Design review of an antibody Fv against addiction module toxin RelE

The target is addiction module toxin RelE from the Patescibacteria group.

Target sequence: MKVILTKHAEEKLKRKDIKKFKITKRKLRKFLENPRSRSKTKYGNFAVVDQIDQEHDVRIIYDIIEVGIKVITFHIARKQRYK

Starting Fv, with the heavy chain (HC) and light chain (LC) each numbered sequentially: VH: QVQLQQSGADLVRPGASVKLSCTASGFTFRLSAMHWVKQRPEQGLEWIGRIIPVFGDTKYAPKFQDKATLTADTSSNTAYLQLSSLTSEDTAVYYCGRIGYDVSWGQGTTLTVSS VL: DIVMTQSQKLMSTSVGDRVSITCKASQIVNTDLAWYQQKPGQSPKPLIYLASKRHTGVPDRFTGSGSGTDFTLTINNVQSDDLADYFCLQYKSYPYTFGAGTKLELK

Folding the sequences together gives this model.
């Protein structure tokens, strides 16, 4: 499975507040293949959610394109206690 | 090795329905766009639609919207094309596959609709 | 719908020649363009994807070029094994659409 990032997603990986999570293409591929949850968004693309460390979840927004999976963006948030 | 094995040739009567199958191996089927294409000898190639198996998410060409139904079974890595209310215009070879950077078209299924 | 026009339906050539098969899109498709080869009684064989990238096992005498609306498949040093129908496909926008094909035959 080929994973391609948008320029926006690549630049987001370089942010100081994001670099500490050490997100690699291999890690993104694992999240995309076998996430905790998977859904469609109201904008017609797709999302996965998984735990990225003990205190945080990641939500990855992506499209399925003919040359692979295109990661559009992602968000990191604290885990919700009740989920 | 990527492989797509399609169901065998079929002969059916007008008005009936048929369900064609396409079994995949060698790639991540559940996350791949799986396409179906119709070919008639003198009318060339027509894109029917595609499915994303993990969601059952479909897109259809407008002329096939009321003719074709795409489904997928991720446990068997099999995509299905169901054709309804068959007429002689549905006599064709049908291909399944992926479009883009990998070679992944099946061998084709010949459907003949005849009285 | 995006109409894909292959203006030549039939091209006659000789072994060793260079031929160019054209495909024009009615709207911009960037580089989301593929080329297929089909011989009688066989499935279409993918040749080119992303307008210019050869599929695995495709000889380098096949080259794809173009972007936007105007695309060319060039076959250098034509072999008898290259006698076939050639189709372009745009996969930029739904519904995906094929050209009507260009048949390559020997003189």
């Amino acid at each position: 499975m080929k994973v391609i990032l948008t320029k926006h997603a690549e630049e987001k990986l370089k942010r100081k507040d994001i670099k500490k999570f050490k997100i690699t293409k291999r890690k993104l591929r694992k999240f995309l293949e076998n996430p905790r949850s998977r859904s469609k968004t109201k904008y017609g693309n797709f999302a996965v959610v998984d735990q990225i460390d003990q205190e945080h979840d990641v939500r990855i927004i992506y499209d399925i394109i003919e040359v692979g999976i295109k990661v559009i963006t992602f968000h990191i948030a604290r885990k919700q206690r009740y989920k | 090795q990527v492989q797509l094995q399609q169901s065998g040739a079929d002969l059916v009567r007008p008005g009936a329905s048929v369900k064609l199958s396409c079994t995949a191996s060698g790639f991540t089927f559940r996350l791949s766009a799986m396409h179906w294409v119709k070919q008639r000898p003198e009318q060339g190639l027509e894109w029917i639609g595609r499915i994303i198996p993990v969601f059952g998410d479909t897109k259809y060409a407008p002329k096939f919207q009321d003719k074709a139904t795409l489904t997928a079974d991720t446990s068997s890595n099999t995509a299905y094309l169901q054709l309804s209310s068959l007429t002689s215009e549905d006599t064709a070879v049908y291909y399944c596959g992926r479009i883009g950077y990998d070679v992944s078209w099946g061998q084709g299924t010949t459907l003949t609709v005849s009285s | 719908d995006i109409v894909m026009t292959q203006s030549q339906k039939l091209m006659s050539t000789s072994v060793g020649d260079r031929v160019s098969i054209t495909c024009k899109a009615s709207q911009i498709v960037n580089t989301d363009l593929a080329w297929y080869q089909q011989k009688p009684g066989q499935s279409p064989k993918p040749l080119i994807y992303l307008a210019s990238k050869r599929h695995t096992g495709v000889p380098d005498r096949f080259t794809g070029s173009g972007s936007g609306t105007d695309f060319t498949l060039t076959i250098n040093n034509v072999q008898s094994d290259d006698l076939a129908d050639y189709f372009c496909l745009q996969y930029k926008s739904y519904p995906y659409t094929f050209g009507a094909g260009t048949k390559l035959e020997l003189k």

Every structure and binding outcome described here comes from computation, not from experiment.

The first variant carries HC A33I, in CDR-H1, where the alanine only grazes target I64 and E66. The complex is predicted to be tighter than with the starting design. The isoleucine packs against target I64, I65 and E66, and HC L31 gains target M1, although HC I52 slips away from target F46 and I64. The larger aliphatic side chain probably fills space that alanine leaves empty. This variant becomes the current lead.

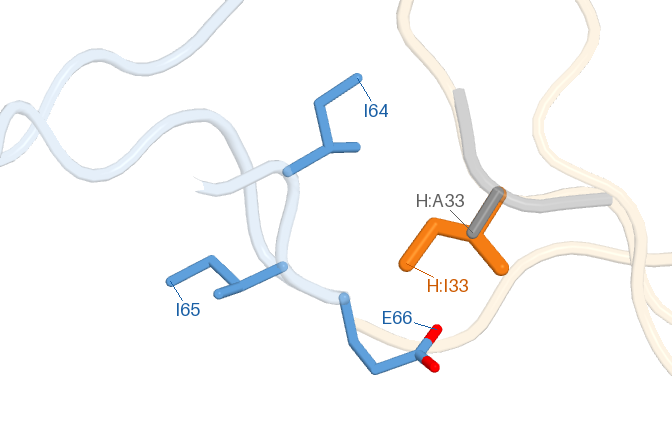
HC A33I beside target I64, I65 and E66, with the old side chain in gray, the new one in orange and target residues in blue. Dashes in these pictures mark polar contacts in a single prediction; a bond that most other predictions lack is treated as absent in the text.

The next variant pairs HC L31Y with HC I33W. The leucine lies against target M1 and E33, and the isoleucine against target I64, I65 and E66. The variant shows far poorer predicted binding than the current lead. No reliable bound structure emerges, so there are no new contacts to read. Two bulkier rings in one loop may crowd the interface, but neither can be blamed alone.

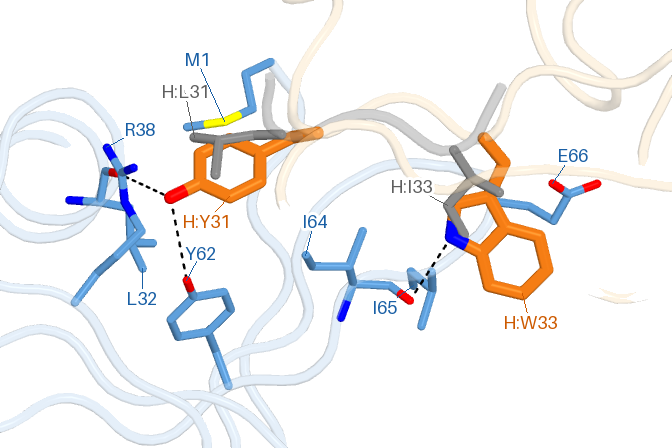
HC L31Y and I33W with target M1, L32, R38, Y62 and I64 to E66.

HC I33H comes with HC I52W, replacing the isoleucine on target I64 to E66 and a CDR-H2 isoleucine that just brushes target F46 and I64. The pair is computed to be highly unfavorable for binding. The placement of the Fv is again uncertain. Both positions face target I64, so rings at both may compete for limited room.

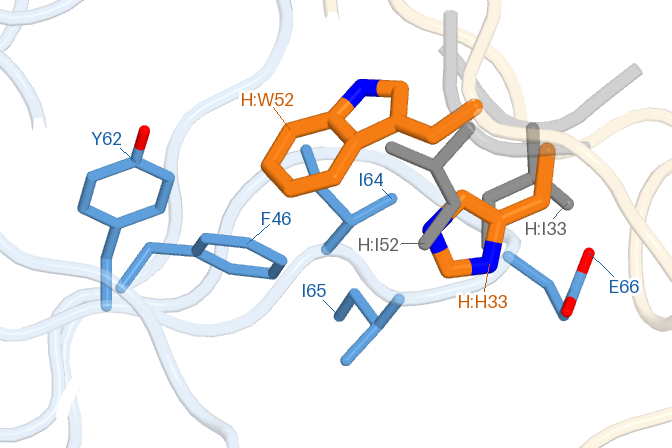
HC I33H and I52W with target F46, Y62 and I64 to E66.

Three edits follow together: HC I33P, V54Q and D57E. In the current lead, HC I33 covers target I64 to E66, HC V54 rests on target R38, and HC D57 forms a salt bridge with target K40. The predicted effect on binding is favorable. The proline keeps target I64 and E66, the glutamine keeps target R38 and adds a hydrogen bond to target Y62, and the glutamate trades the salt bridge for packing on target F46. HC I52 regains target I64 and HC R30 engages target L32 and R38, while HC L31 loses target E33 and HC Y101 loses target K2. Glutamine's longer reach and polar tip offer a plausible explanation, though no edit is isolated. All three are carried forward.

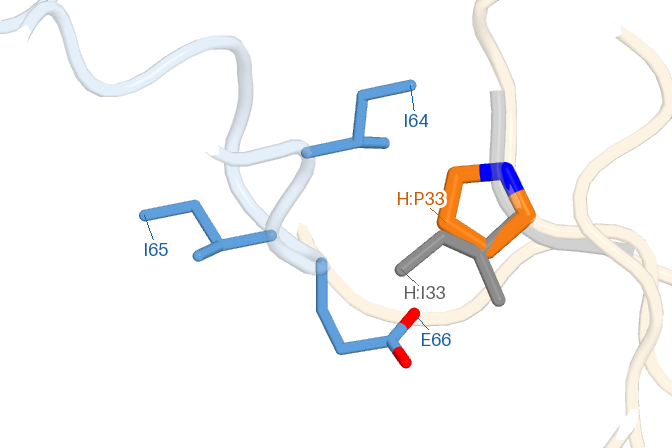
HC I33P with target I64, I65 and E66.

HC I99W and G100A, in CDR-H3, are combined with LC Y91M, in CDR-L3. The isoleucine and tyrosine pack on target E66, and the glycine skims target E66 and V67. The modelled association is weaker than in the current lead. The methionine holds target E66, but the tryptophan and alanine make only marginal contact. HC P33 and LC Y96 lose their packing on target E66, and LC L50 loses target V67. Added bulk in CDR-H3 may push these neighbors off the target.

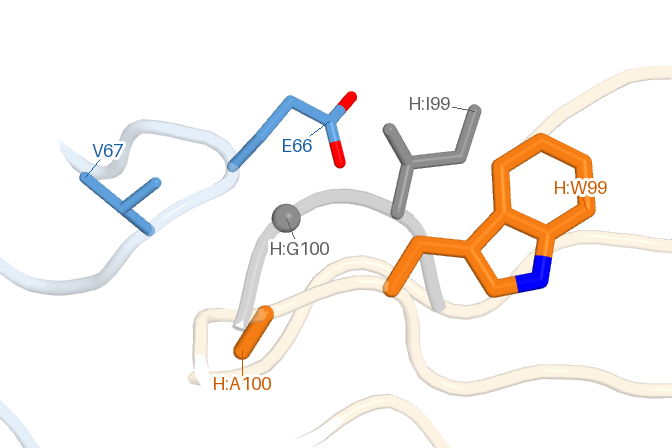
HC G100A and I99W with target E66 and V67.

LC Y91G, on its own, removes that tyrosine from target E66. The binder is expected to bind about as avidly as the current lead, which stays in place. The glycine makes no lasting contact, and HC P33 also loses its packing on target E66. The ring appears dispensable, perhaps because other residues still surround that glutamate. This suggests that the previous loss owes more to the CDR-H3 edits.

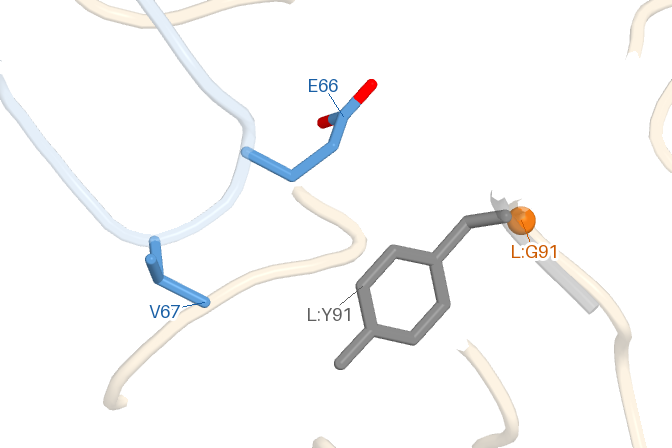
LC Y91G with target E66 and V67.

HC R30T is paired with HC I52L. The arginine hydrogen-bonds to the backbone of target L32 and E33 but also lies against the like-charged target R38, while the isoleucine packs on target I64. The resulting complex is likely tighter than with the current lead. The threonine scarcely reaches target R38, and the leucine spans both target F46 and I64. HC T28 gains a hydrogen bond to target E33, HC L31 returns to that residue, and HC Q54 adds target F46. Relief of charge repulsion and a better hydrophobic fit could each contribute. Both edits join the current lead.

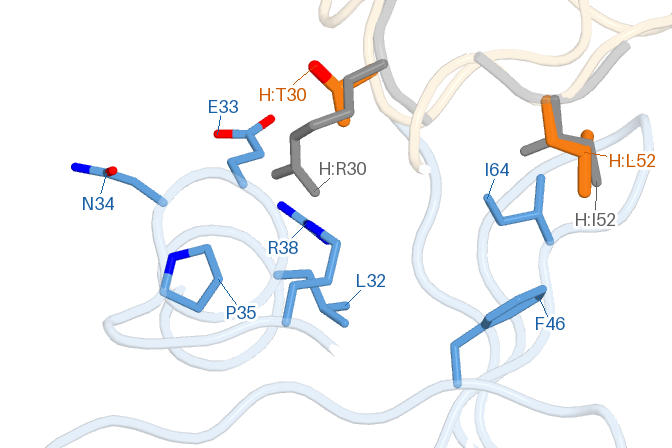
HC R30T and I52L with target L32 to P35, R38, F46 and I64.

The next variant combines HC S32N, L52I and E57D. The serine has no stable target contact, the leucine sits on target F46 and I64, and the glutamate sits on target F46. The variant shows much poorer computed binding. The asparagine stays clear of the target, the isoleucine keeps only target I64, and the aspartate restores the salt bridge to target K40 while still touching target F46. HC Q54 loses packing on target Y62 and I64, and HC P33 on target E66. The salt bridge evidently does not offset the other changes. Since HC I52 and D57 both occur in earlier leads, the asparagine may disturb its loop, but the contacts do not fully explain so large a drop.

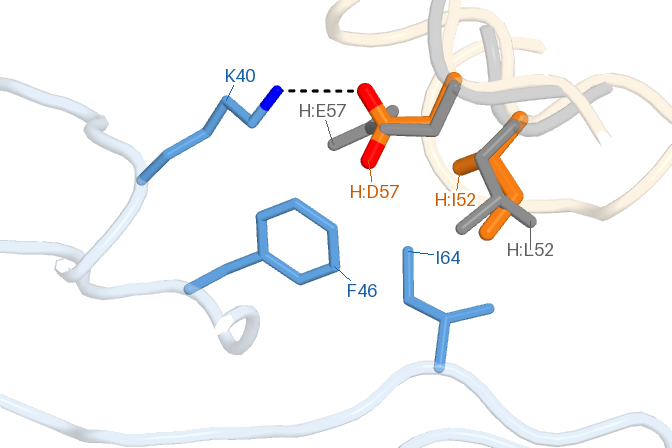
HC E57D and L52I with target K40, F46 and I64.

HC Y101W and V103S change a CDR-H3 tyrosine that rests on target V67 and a valine with no persistent contact. The pair is predicted to be neutral for binding and is not kept. The tryptophan moves to target M1 and K2, the serine stays off the target, and HC L52 loses target I64. The new contacts may simply balance the lost ones.

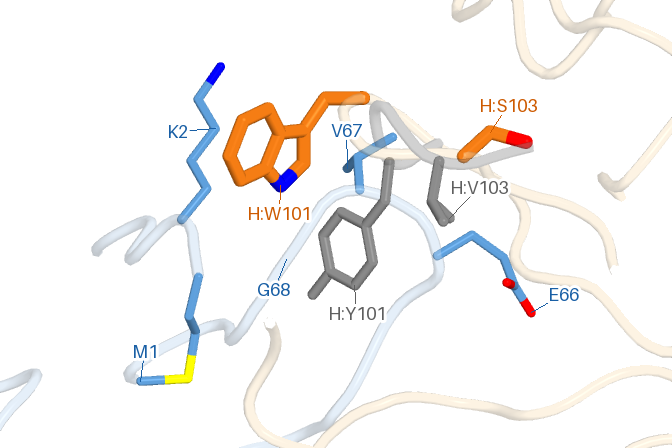
HC Y101W and V103S with target M1, K2 and E66 to G68.

HC Y101W is then combined with LC Y49F. Both tyrosines pack on target V67, and the LC one, a framework residue, also hydrogen-bonds to target K2. The modelled effect on binding is neutral, leaving the current lead unchanged. The tryptophan covers target K2 and V67 and hydrogen-bonds to the latter's backbone. The phenylalanine keeps target V67 but has no hydroxyl for the lysine. Either the changes cancel or these bonds matter little.

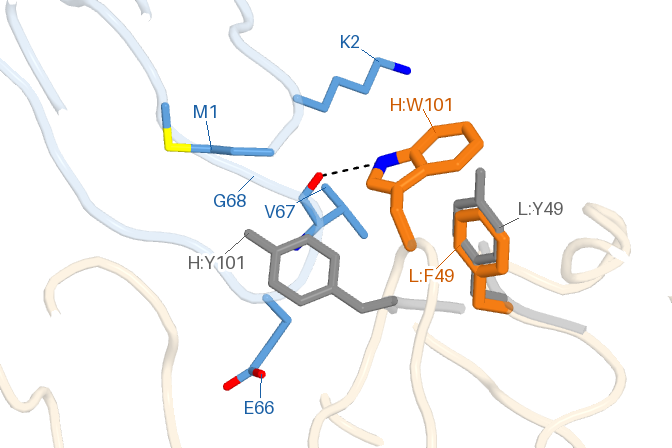
HC Y101W and LC Y49F with target M1, K2 and E66 to G68.

HC P33F and Y101Q replace the proline on target I64 and E66 and the tyrosine on target V67. The interaction is predicted to be weaker than in the current lead. The phenylalanine packs along target I64 to E66, and the glutamine exchanges packing on target V67 for a hydrogen bond to the backbone of target E66. HC Q54 loses target F46 and Y62, hydrogen bond included. A ring at HC 33 may displace CDR-H2, which would fit the earlier tryptophan and histidine variants, though the missing tyrosine could also matter.

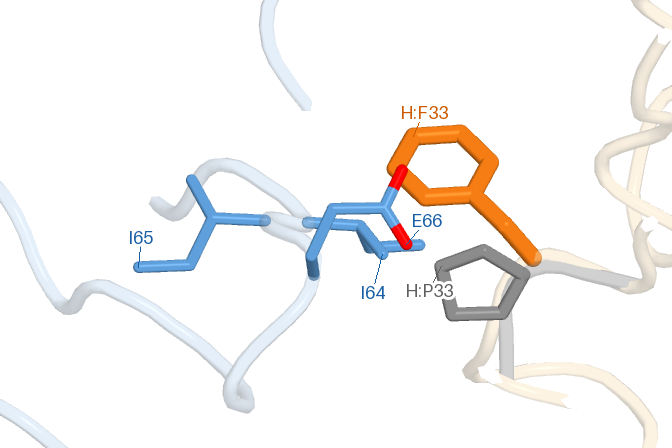
HC P33F with target I64, I65 and E66.

HC Q54V and F55P alter the tip of CDR-H2. The glutamine contacts target R38, F46, Y62 and I64, with a hydrogen bond to Y62, and the phenylalanine lies across target R38, S39, K40 and F46. This binder should, by prediction, bind far less avidly than the current lead. The valine makes only glancing contacts, the proline retains just target F46, and HC E57 loses that residue. HC L31 picks up target I69. The shorter side chains probably uncover much of this patch, and proline may also reshape the loop.

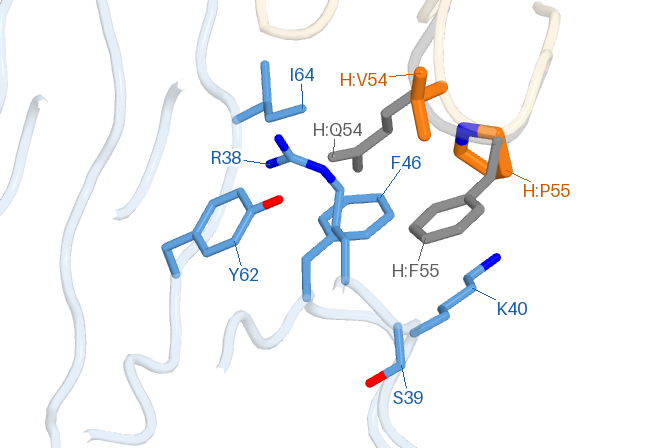
HC Q54V and F55P with target R38 to K40, F46, Y62 and I64.

HC Y101W alone replaces the tyrosine on target V67. The complex is likely no different in strength from that of the current lead. The tryptophan keeps target V67 and adds target K2. With all three variants carrying it coming out level, the larger ring seems tolerated but unrewarded.

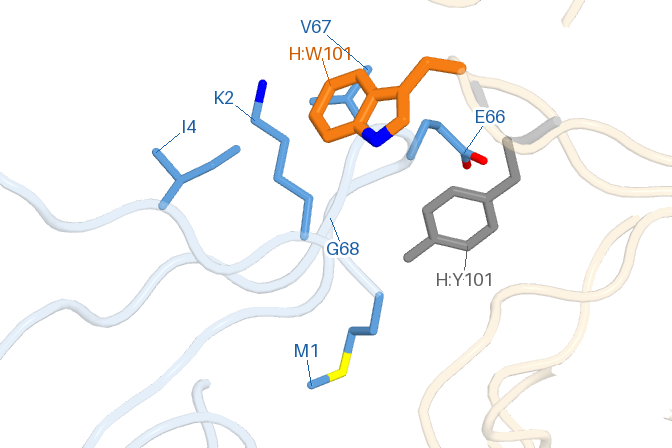
HC Y101W with target M1, K2, I4 and E66 to G68.

LC Y49T and L50S replace two residues that pack on target V67, the tyrosine also bonding to target K2. The variant shows essentially unchanged predicted binding and is not adopted. Both smaller side chains hardly reach target V67, and LC K53 comes near the like-charged target K2. HC L52 loses target I64, and HC Q54 its packing on target Y62. That all this costs so little suggests the two LC residues are peripheral.

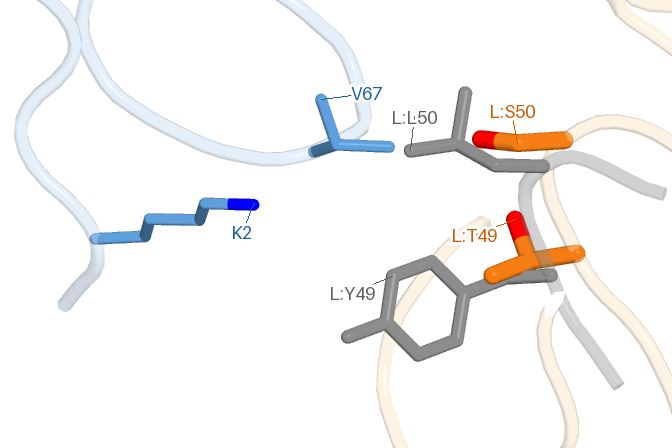
LC Y49T and L50S with target K2 and V67.

LC Y49F alone removes the hydroxyl from the tyrosine that bonds to target K2 and packs on target V67. The edit is computed to be neutral for binding. The hydrogen bond disappears, the ring only brushes target V67, and HC Q54 loses packing on target Y62. The bond to the lysine probably adds little, as is common where water can take a partner's place.

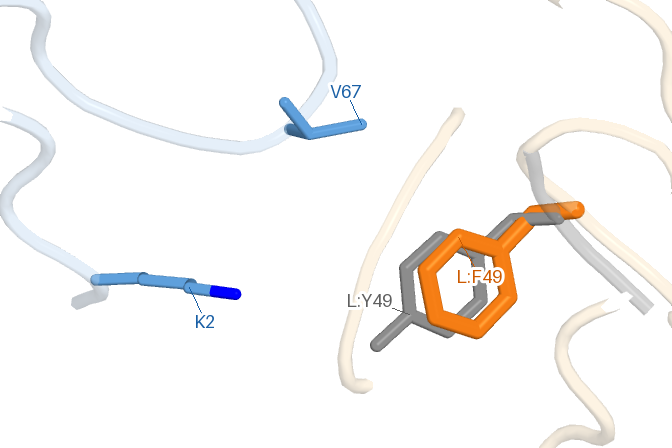
LC Y49F with target K2 and V67.

The best design overall carries HC R30T, A33P, I52L, V54Q and D57E. It has a confidently modelled interface and is predicted to bind far better than the starting Fv.

Final sequence: VH: QVQLQQSGADLVRPGASVKLSCTASGFTFTLSPMHWVKQRPEQGLEWIGRILPQFGETKYAPKFQDKATLTADTSSNTAYLQLSSLTSEDTAVYYCGRIGYDVSWGQGTTLTVSS VL: DIVMTQSQKLMSTSVGDRVSITCKASQIVNTDLAWYQQKPGQSPKPLIYLASKRHTGVPDRFTGSGSGTDFTLTINNVQSDDLADYFCLQYKSYPYTFGAGTKLELK

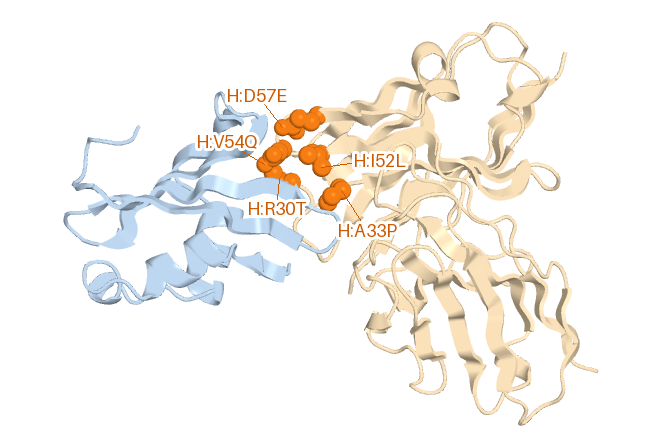
The whole final complex, with the target in pale blue, the binder in pale orange and side chains that differ from the start as orange spheres.

The predictions favor a binder whose CDR-H2 covers target R38, K40, F46, Y62 and I64. That means leucine at HC 52 to span the hydrophobic residues, glutamine at HC 54 to reach the target Y62 hydroxyl, and an aromatic ring at HC 55. Glutamate at HC 57 packs on target F46, and a salt bridge to target K40 appears unnecessary. In CDR-H1, they favor a compact nonpolar residue at HC 33, leucine at HC 31, and a small neutral residue at HC 30 in place of a positive charge beside target R38. Most of these preferences rest on combined edits.

Target E66 is held by hydrogen bonds from HC H35 and LC Y96, neither of them varied, and by packing from HC I99. The predictions disfavor variants with rings at HC 31, 33 or 52, added bulk at HC 99 and 100, or a trimmed CDR-H2 tip, and HC S32N remains suspect. LC 49, 50 and 91 tolerate smaller side chains, and extra contact with target K2 brings no predicted gain.